Engineer: The target is the R subunit of a type I restriction enzyme: MQAEKELAVALQEKTPQAALTELFLELKTDQTPAVVERIVADIDAIVRVVRFPGWQQSNQGEREVQKNLRKALLKYKLHKDQLLFDRAYGYIKEYY

The starting nanobody is: QVQLVESGGGVVQPGRSLRLSCAASGFTSSILAAGWYRQAPGKQRELVASIRWFGGSTNYADSVKGRFTISRDNSKNTMYLQMNSLKPEDTAVYYCATLSGGGRTRSEGFHWGQGTQVTVSS

Here is the predicted structure of the unmutated complex.
């Protein structure tokens, strides 16, 4: 418990968009920072529309957020990059 | 689930260096943060270094700042602790740990390694 909380402090320093931006900048170095900012803004917007309190513990909530994450990535032809999807979804579960 | 295996511990003289490794396997795509803890005999386990898996921001206990460096290699799913200028008080079992997104609770996303002994003695 205490050890877990100490490590979790590393996650609390970033807003959701800042955390996603860091992820995309590292994983998609072939994208400009301006494009990364647009991708992250699109993800943020669509996730905030479809999420609800407790969605991380609901099959319906998870499916809806995953569907919309993939839709946001499709706009940039990134939807088939499963590693990117999985890491982005893990961040979304933590920060939203 | 994530499985963690530490290596690189040993016995060294004060002032020397060691590099610890922590190899992660399993569902590593969900790792958000990682850290090194240590536990000396008769003491509580303490966090000595942490890193955000992406972005790479780090934090250190005051007792190791300037001497220890945490890093990770995403392509190898491995994290490291470079320990320079070792002192006898650094003697402990060192554990790596990760925090993953996706569990029902924060505890479900937290994983420990088995530990590796570091002994600094003259």
């Amino acid at each position: 418990m205490q050890a877990e909380k100490e490590l979790a402090v590393a996650l609390q320093e970033k807003t959701p968009q800042a955390a996603l931006t860091e992820l995309f900048l590292e994983l998609k170095t072939d994208q400009t920072p301006a494009v990364v900012e647009r991708i992250v803004a699109d993800i943020d917007a669509i996730v905030r529309v479809v999420r609800f309190p407790g969605w991380q513990q609901s099959n319906q909530g998870e499916r809806e957020v995953q569907k919309n994450l993939r839709k946001a990535l499709l706009k940039y032809k990134l939807h088939k990059d499963q590693l990117l999807f999985d890491r982005a979804y893990g961040y979304i579960k933590e920060y939203y | 689930q994530v499985q963690l295996v530490e290596s690189g511990g040993g016995v060294v003289q004060p002032g020397r260096s060691l590099r610890l490794s922590c190899a992660a396997s399993g569902f590593t795509s969900s790792i958000l943060a990682a850290g090194w803890y240590r536990q000396a005999p008769g003491k509580q386990r303490e966090l000595v270094a942490s890193i955000r898996w992406f972005g790479g921001s780090t934090n250190y206990a005051d007792s190791v700042k300037g001497r220890f460096t945490i890093s990770r290699d995403n392509s190898k799913n491995t994290m490291y602790l470079q320990m320079n200028s070792l002192k006898p008080e650094d003697t402990a079992v060192y554990y790596c740990a990760t925090l993953s997104g996706g569990g029902r609770t924060r505890s479900e996303g937290f994983h420990w390694g088995q530990g590796t002994q570091v002994t600094v003695s003259s």

Analyst: Every structure and outcome here is a computed prediction, untested by experiment.

Engineer: Numbering sequentially along each chain, could the binder edits S29->Y, A33->V and S57->K cost it some grip on the target?

Analyst: No, the predicted grip tightens greatly, and this variant becomes the parent. In CDR1, S29 offers only a backbone hydrogen bond to target R87. Y29 keeps that, hydrogen-bonds to target Q66 and lies against D86, Y89, G90 and K93. V33 adds target A10 to its contacts with L7 and L11, while K57 in CDR2 turns a glancing contact with target E13 into a salt bridge. This comparison alone cannot divide the credit.

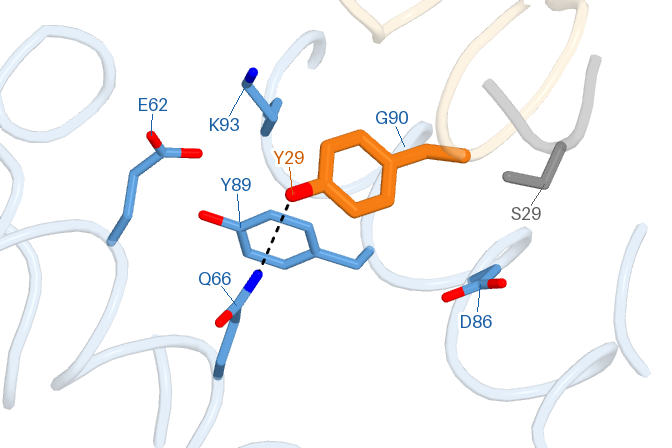
S29->Y beside target Q66, D86, Y89 and K93, with the old binder laid onto the new pose, the old side chain gray, the new orange and the target blue. The close-ups each come from a single predicted structure, whose polar contacts are dashed; the description keeps to bonds found in a majority of the models.

Engineer: Would ordering S50->M, R106->H and F110->R give me a better binder?

Analyst: No, a far worse one is predicted, so the parent stays. The model cannot place this variant reliably. In the parent's CDR3, R106 pairs with target E94 and F110 covers A3, E4 and L7, while binder S50 only grazes L7. Losing the charge pair or the aromatic cover may be responsible.

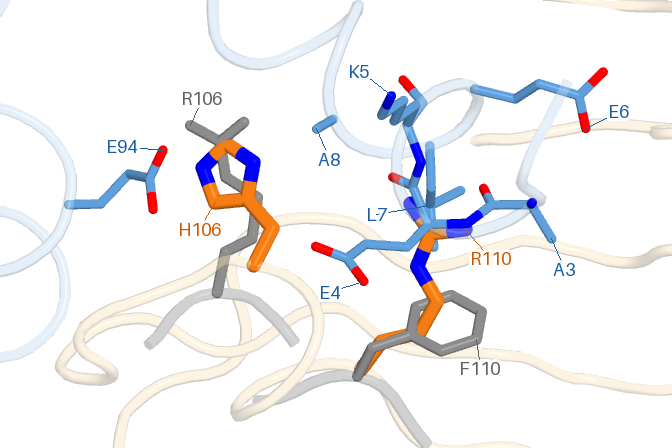
R106->H and F110->R laid onto the parent's pose, near target A3, E4, L7 and E94.

Engineer: Is the effect of F54->N, G103->T and R106->W on affinity positive, negative or null?

Analyst: Strongly negative in the prediction, with no dependable pose. The parent's F54 sits among target L23, E26, L27, R87 and Y91, a partly greasy site that small, polar asparagine probably fills poorly. The salt bridge to target E94 also becomes impossible, and threonine may disturb the backbone bond from binder G103 to target K93.

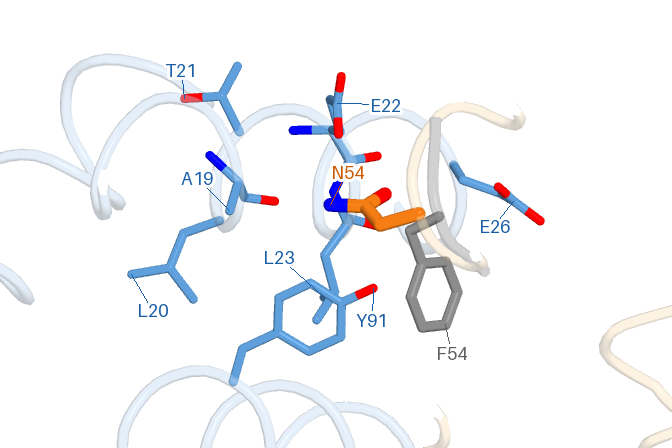
F54->N laid onto the parent's pose, near target L23, E26 and Y91.

Engineer: Could Y29->S, S30->G and K57->R loosen the binder's hold?

Analyst: Yes, the modelled hold loosens greatly. Y29 and S30 lie along the target helix carrying D86, R87 and Y91, which their smaller replacements hardly reach. R57 preserves the salt bridge to target E13, so the CDR1 losses are the likelier cause.

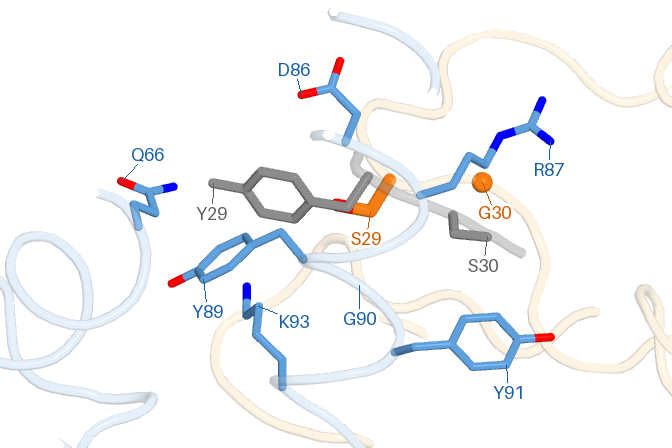
Y29->S and S30->G beside target Q66, D86, R87 and Y91.

Engineer: Would I get a better binder with L32->I, G35->Y and G103->D?

Analyst: No, it is expected to be much worse, and its placement is uncertain. The parent's L32 rests on target L11, Y91 and E94, its G35 skims target L7, and its G103 backbone bonds to target K93. Either glycine site may lack room for a side chain, but no edit is isolated.

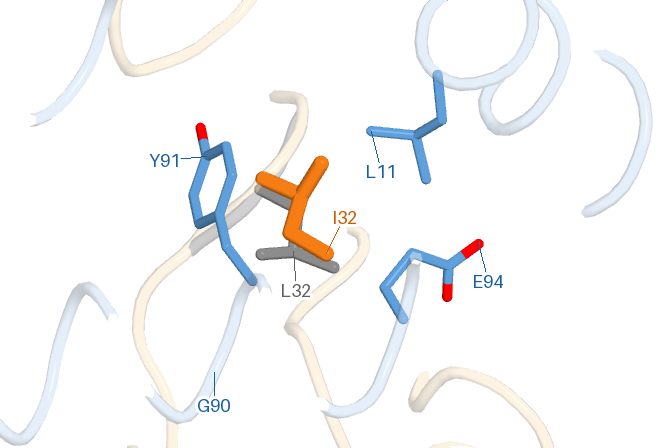
L32->I laid onto the parent's pose, near target L11, Y91 and E94.

Engineer: Which way do Y29->F, G55->S and R106->L move affinity, if at all?

Analyst: Predicted affinity falls steeply, and no trustworthy pose emerges. Phenylalanine lacks the hydroxyl for bonding to target Q66, and leucine cannot pair with target E94. Binder G55 only brushes target E22 and E26. Any of the three edits could contribute.

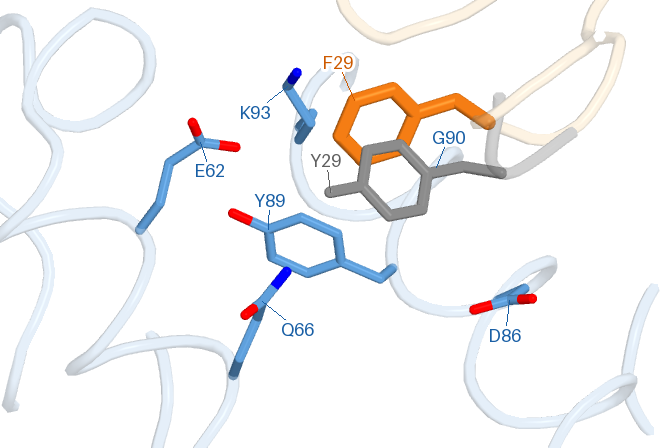
Y29->F laid onto the parent's pose, near target Q66, Y89 and K93.

Engineer: Could Y29->V, I31->G and L32->M cost some grip?

Analyst: Yes, a great deal of the computed grip, and the pose is unresolved. Valine is probably too short to span target Q66 and Y89 as tyrosine does. Binder I31 scarcely meets target Y91, but glycine could slacken the loop, and M32 could fit differently against target L11.

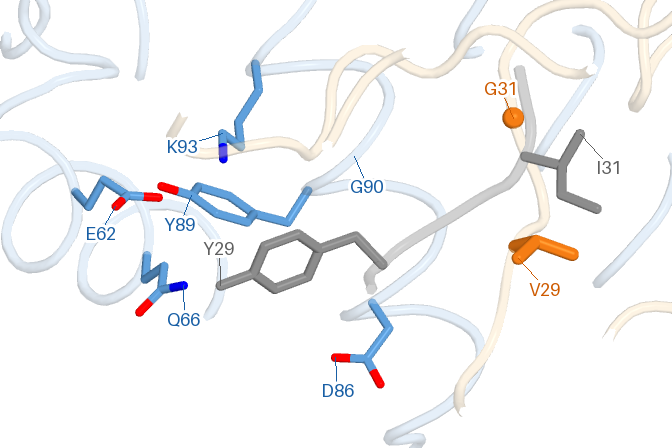
Y29->V and I31->G laid onto the parent's pose, near target Q66, D86 and Y89.

Engineer: Would ordering S30->P alone improve on the parent?

Analyst: No, it is predicted to bind far worse. S30 contacts target R87 and Y91, whereas P30 contacts D86 and R87. Neighbouring Y29 loses its hydrogen bonds to target Q66 and R87. Proline restricts the backbone, which plausibly pulls the tyrosine out of position.

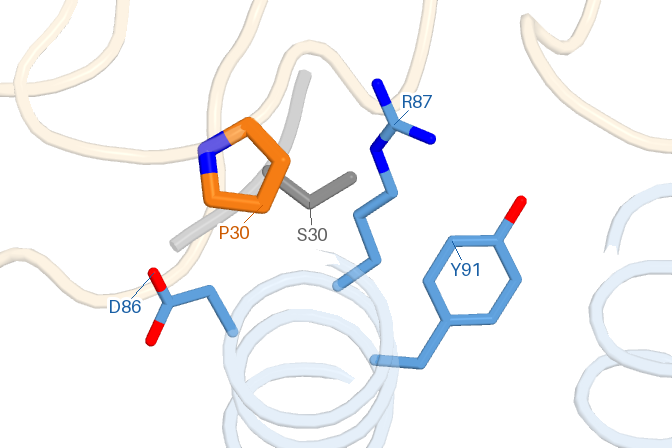
S30->P beside target D86, R87 and Y91.

Engineer: Is A34->Y positive, negative or null for affinity?

Analyst: Sharply negative as modelled, with no reliable placement. A34 makes only marginal contact with target L7, so lost contacts do not explain it. Perhaps the nanobody itself cannot accommodate a ring there.

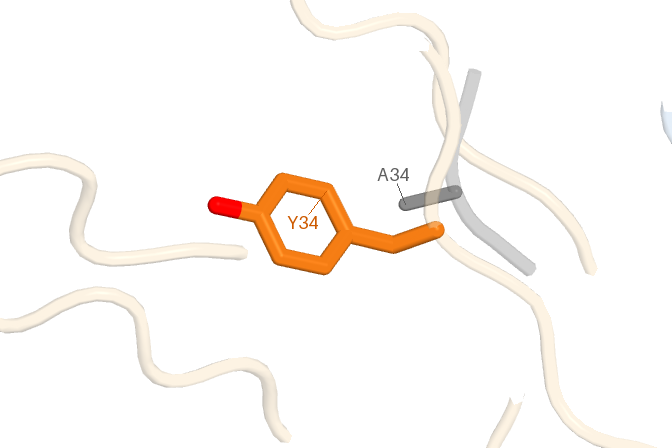
A34->Y, with no target residue close enough to be drawn.

Engineer: Could L32->I by itself weaken the grip?

Analyst: Yes, the predicted grip is far weaker. I32 still meets target Y91 and E94 but loses L11. Hydrogen bonds from binder Y29, R52 and F54 to target R87, Y95 and Y91, respectively, also disappear. Isoleucine branches closer to the backbone than leucine, and that shape seems to unsettle the surrounding fit.

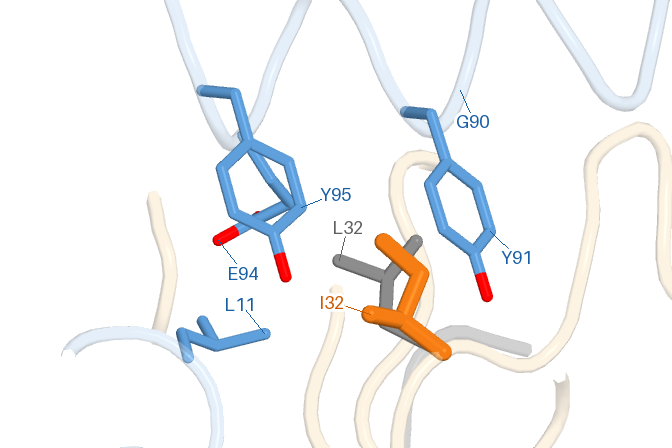
L32->I beside target L11, Y91, E94 and Y95.

Engineer: Would Y29->S alone give me a better binder?

Analyst: No, a much worse one by prediction. Serine retains only the backbone bond to target R87, and binder S30 comes away from R87 and Y91. This isolates the tyrosine's value: its ring probably both covers the helix and steadies the loop.

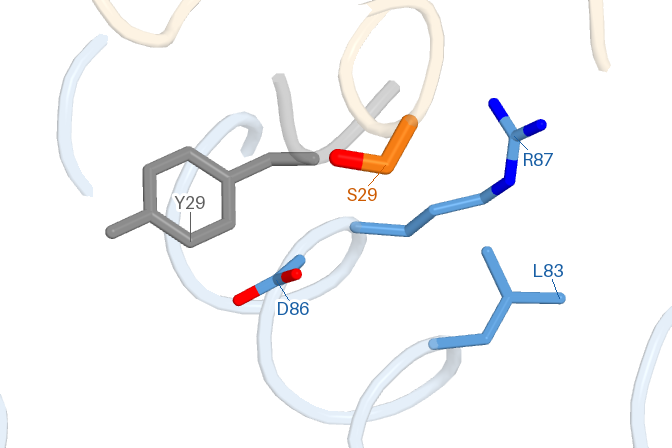
Y29->S near target L83, D86 and R87, with the old binder laid onto the new pose.

Engineer: Do R52->M, N59->D and F110->M raise affinity, lower it or leave it alone?

Analyst: They greatly lower computed affinity. M52 touches target A10, L11 and K14, but lacks arginine's salt bridge to E22 and hydrogen bonds to Y95 and the A10 backbone. Binder D59 loses a faint contact with target E13, and Y29 loses its hydrogen bonds. M110 keeps phenylalanine's partners, so I mainly suspect the missing arginine.

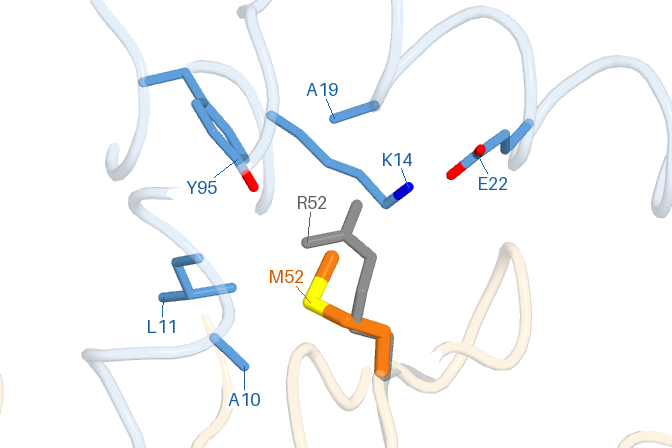
R52->M beside target A10, K14, E22 and Y95.

Engineer: Could S30->D, L32->S and F110->N cost the binder some hold?

Analyst: Yes, the expected hold drops sharply, with no credible pose. L32 and F110 cover target L11 and L7, respectively, and small polar side chains probably shield those leucines poorly. D30 also puts a charge where serine meets target R87 and Y91.

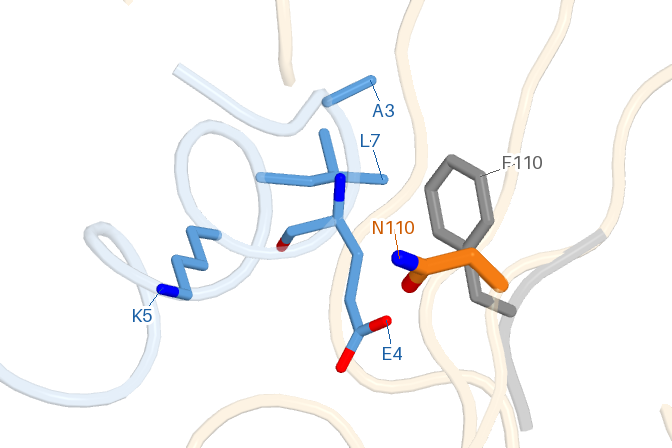
F110->N laid onto the parent's pose, near target A3, E4 and L7.

Engineer: Would ordering L99->I give me a better binder than I have now?

Analyst: Yes, a better one is predicted, and it becomes the parent. In CDR3, L99 contacts target A8 and L11, and I99 keeps both while adding L7. Isoleucine's branching apparently suits this hydrophobic helix face, although the same swap hurts at binder position 32.

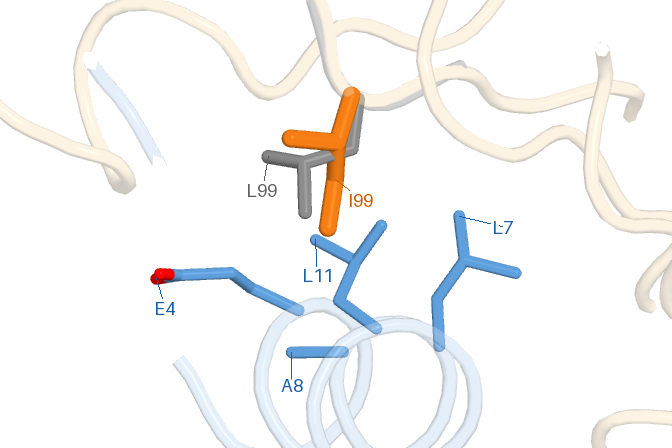
L99->I beside target L7, A8 and L11.

Engineer: Is the effect of F27->S, R104->N and F110->M positive, negative or null?

Analyst: Heavily negative for predicted affinity, and the pose is uncertain. The parent's R104 hydrogen-bonds to target Q57 and N59 and pairs with E62; asparagine has neither its reach nor its charge. Binder F27 only grazes target R87 but might support CDR1, and M110 removes a ring from target L7, so the blame may be shared.

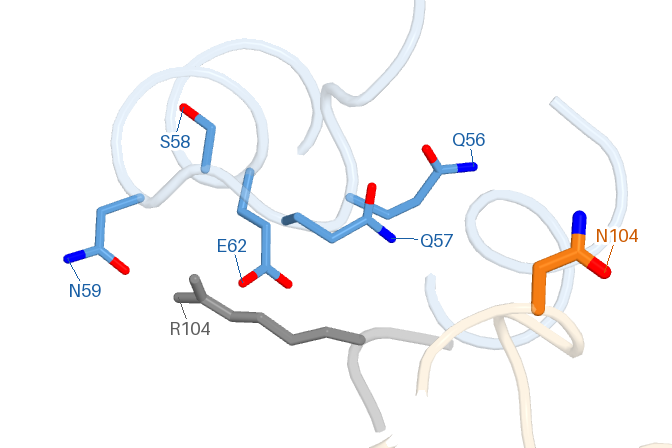
R104->N laid onto the parent's pose, near target Q57, N59 and E62.

Engineer: Could I99->L, S100->D and T105->S loosen the grip?

Analyst: Yes, the modelled grip is far looser. L99 keeps only target A8, losing L7 and L11, and binder Y29 loses its hydrogen bonds. Binder position 100 has no stable contact before or after, and S105 loses a slight touch on target Q57. Undoing the isoleucine probably explains only part of so large a drop.

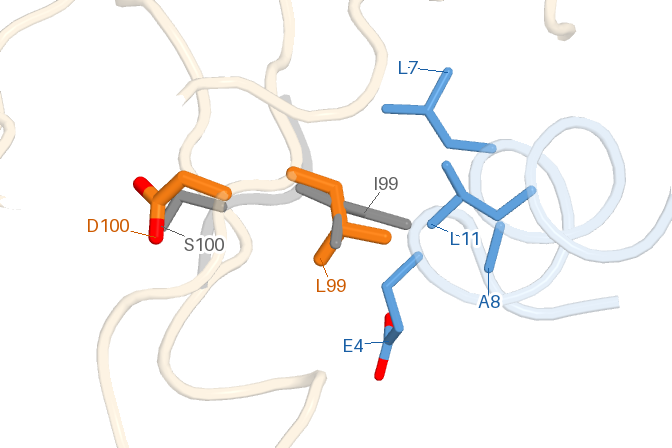
I99->L and S100->D beside target E4, L7, A8 and L11.

Engineer: Which design comes out best overall?

Analyst: The one carrying S29->Y, A33->V, S57->K and L99->I, predicted to bind far better than the start: QVQLVESGGGVVQPGRSLRLSCAASGFTYSILVAGWYRQAPGKQRELVASIRWFGGKTNYADSVKGRFTISRDNSKNTMYLQMNSLKPEDTAVYYCATISGGGRTRSEGFHWGQGTQVTVSS

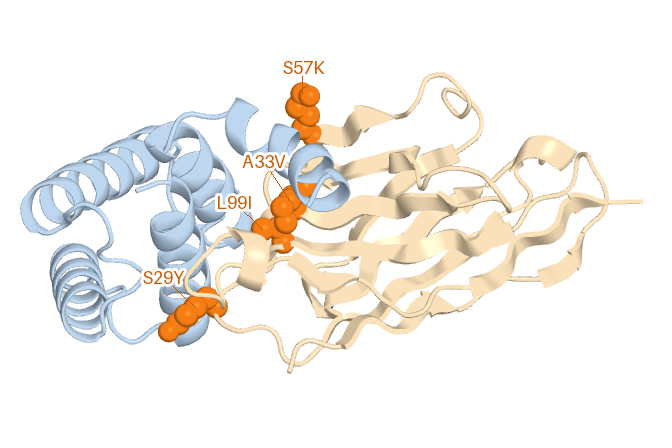
The whole final complex, with the target pale blue, the binder pale orange and side chains that differ from the start as orange spheres.

Engineer: What does this target want from a binder?

Analyst: The predictions favor closely fitted hydrophobic side chains over target L7 and L11, supplied by binder L32, V33, I99 and F110. They also favor aromatic rings, with binder Y29 along target Y89 and G90, and binder F54 against target L23, L27 and Y91. Around these, long positive side chains meet acidic ones: binder R52, K57, R72, R104 and R106 pair with target E22, E13, E26, E62 and E94, respectively.

Single edits support binder Y29, L32 and I99, while the rest is inferred from contacts and combined edits. In the binder, the predictions argue against proline at 30, tyrosine at 34 and shrinking Y29, and less directly against making the hydrophobic contacts polar or removing the paired charges. Even leucine and isoleucine need choosing position by position.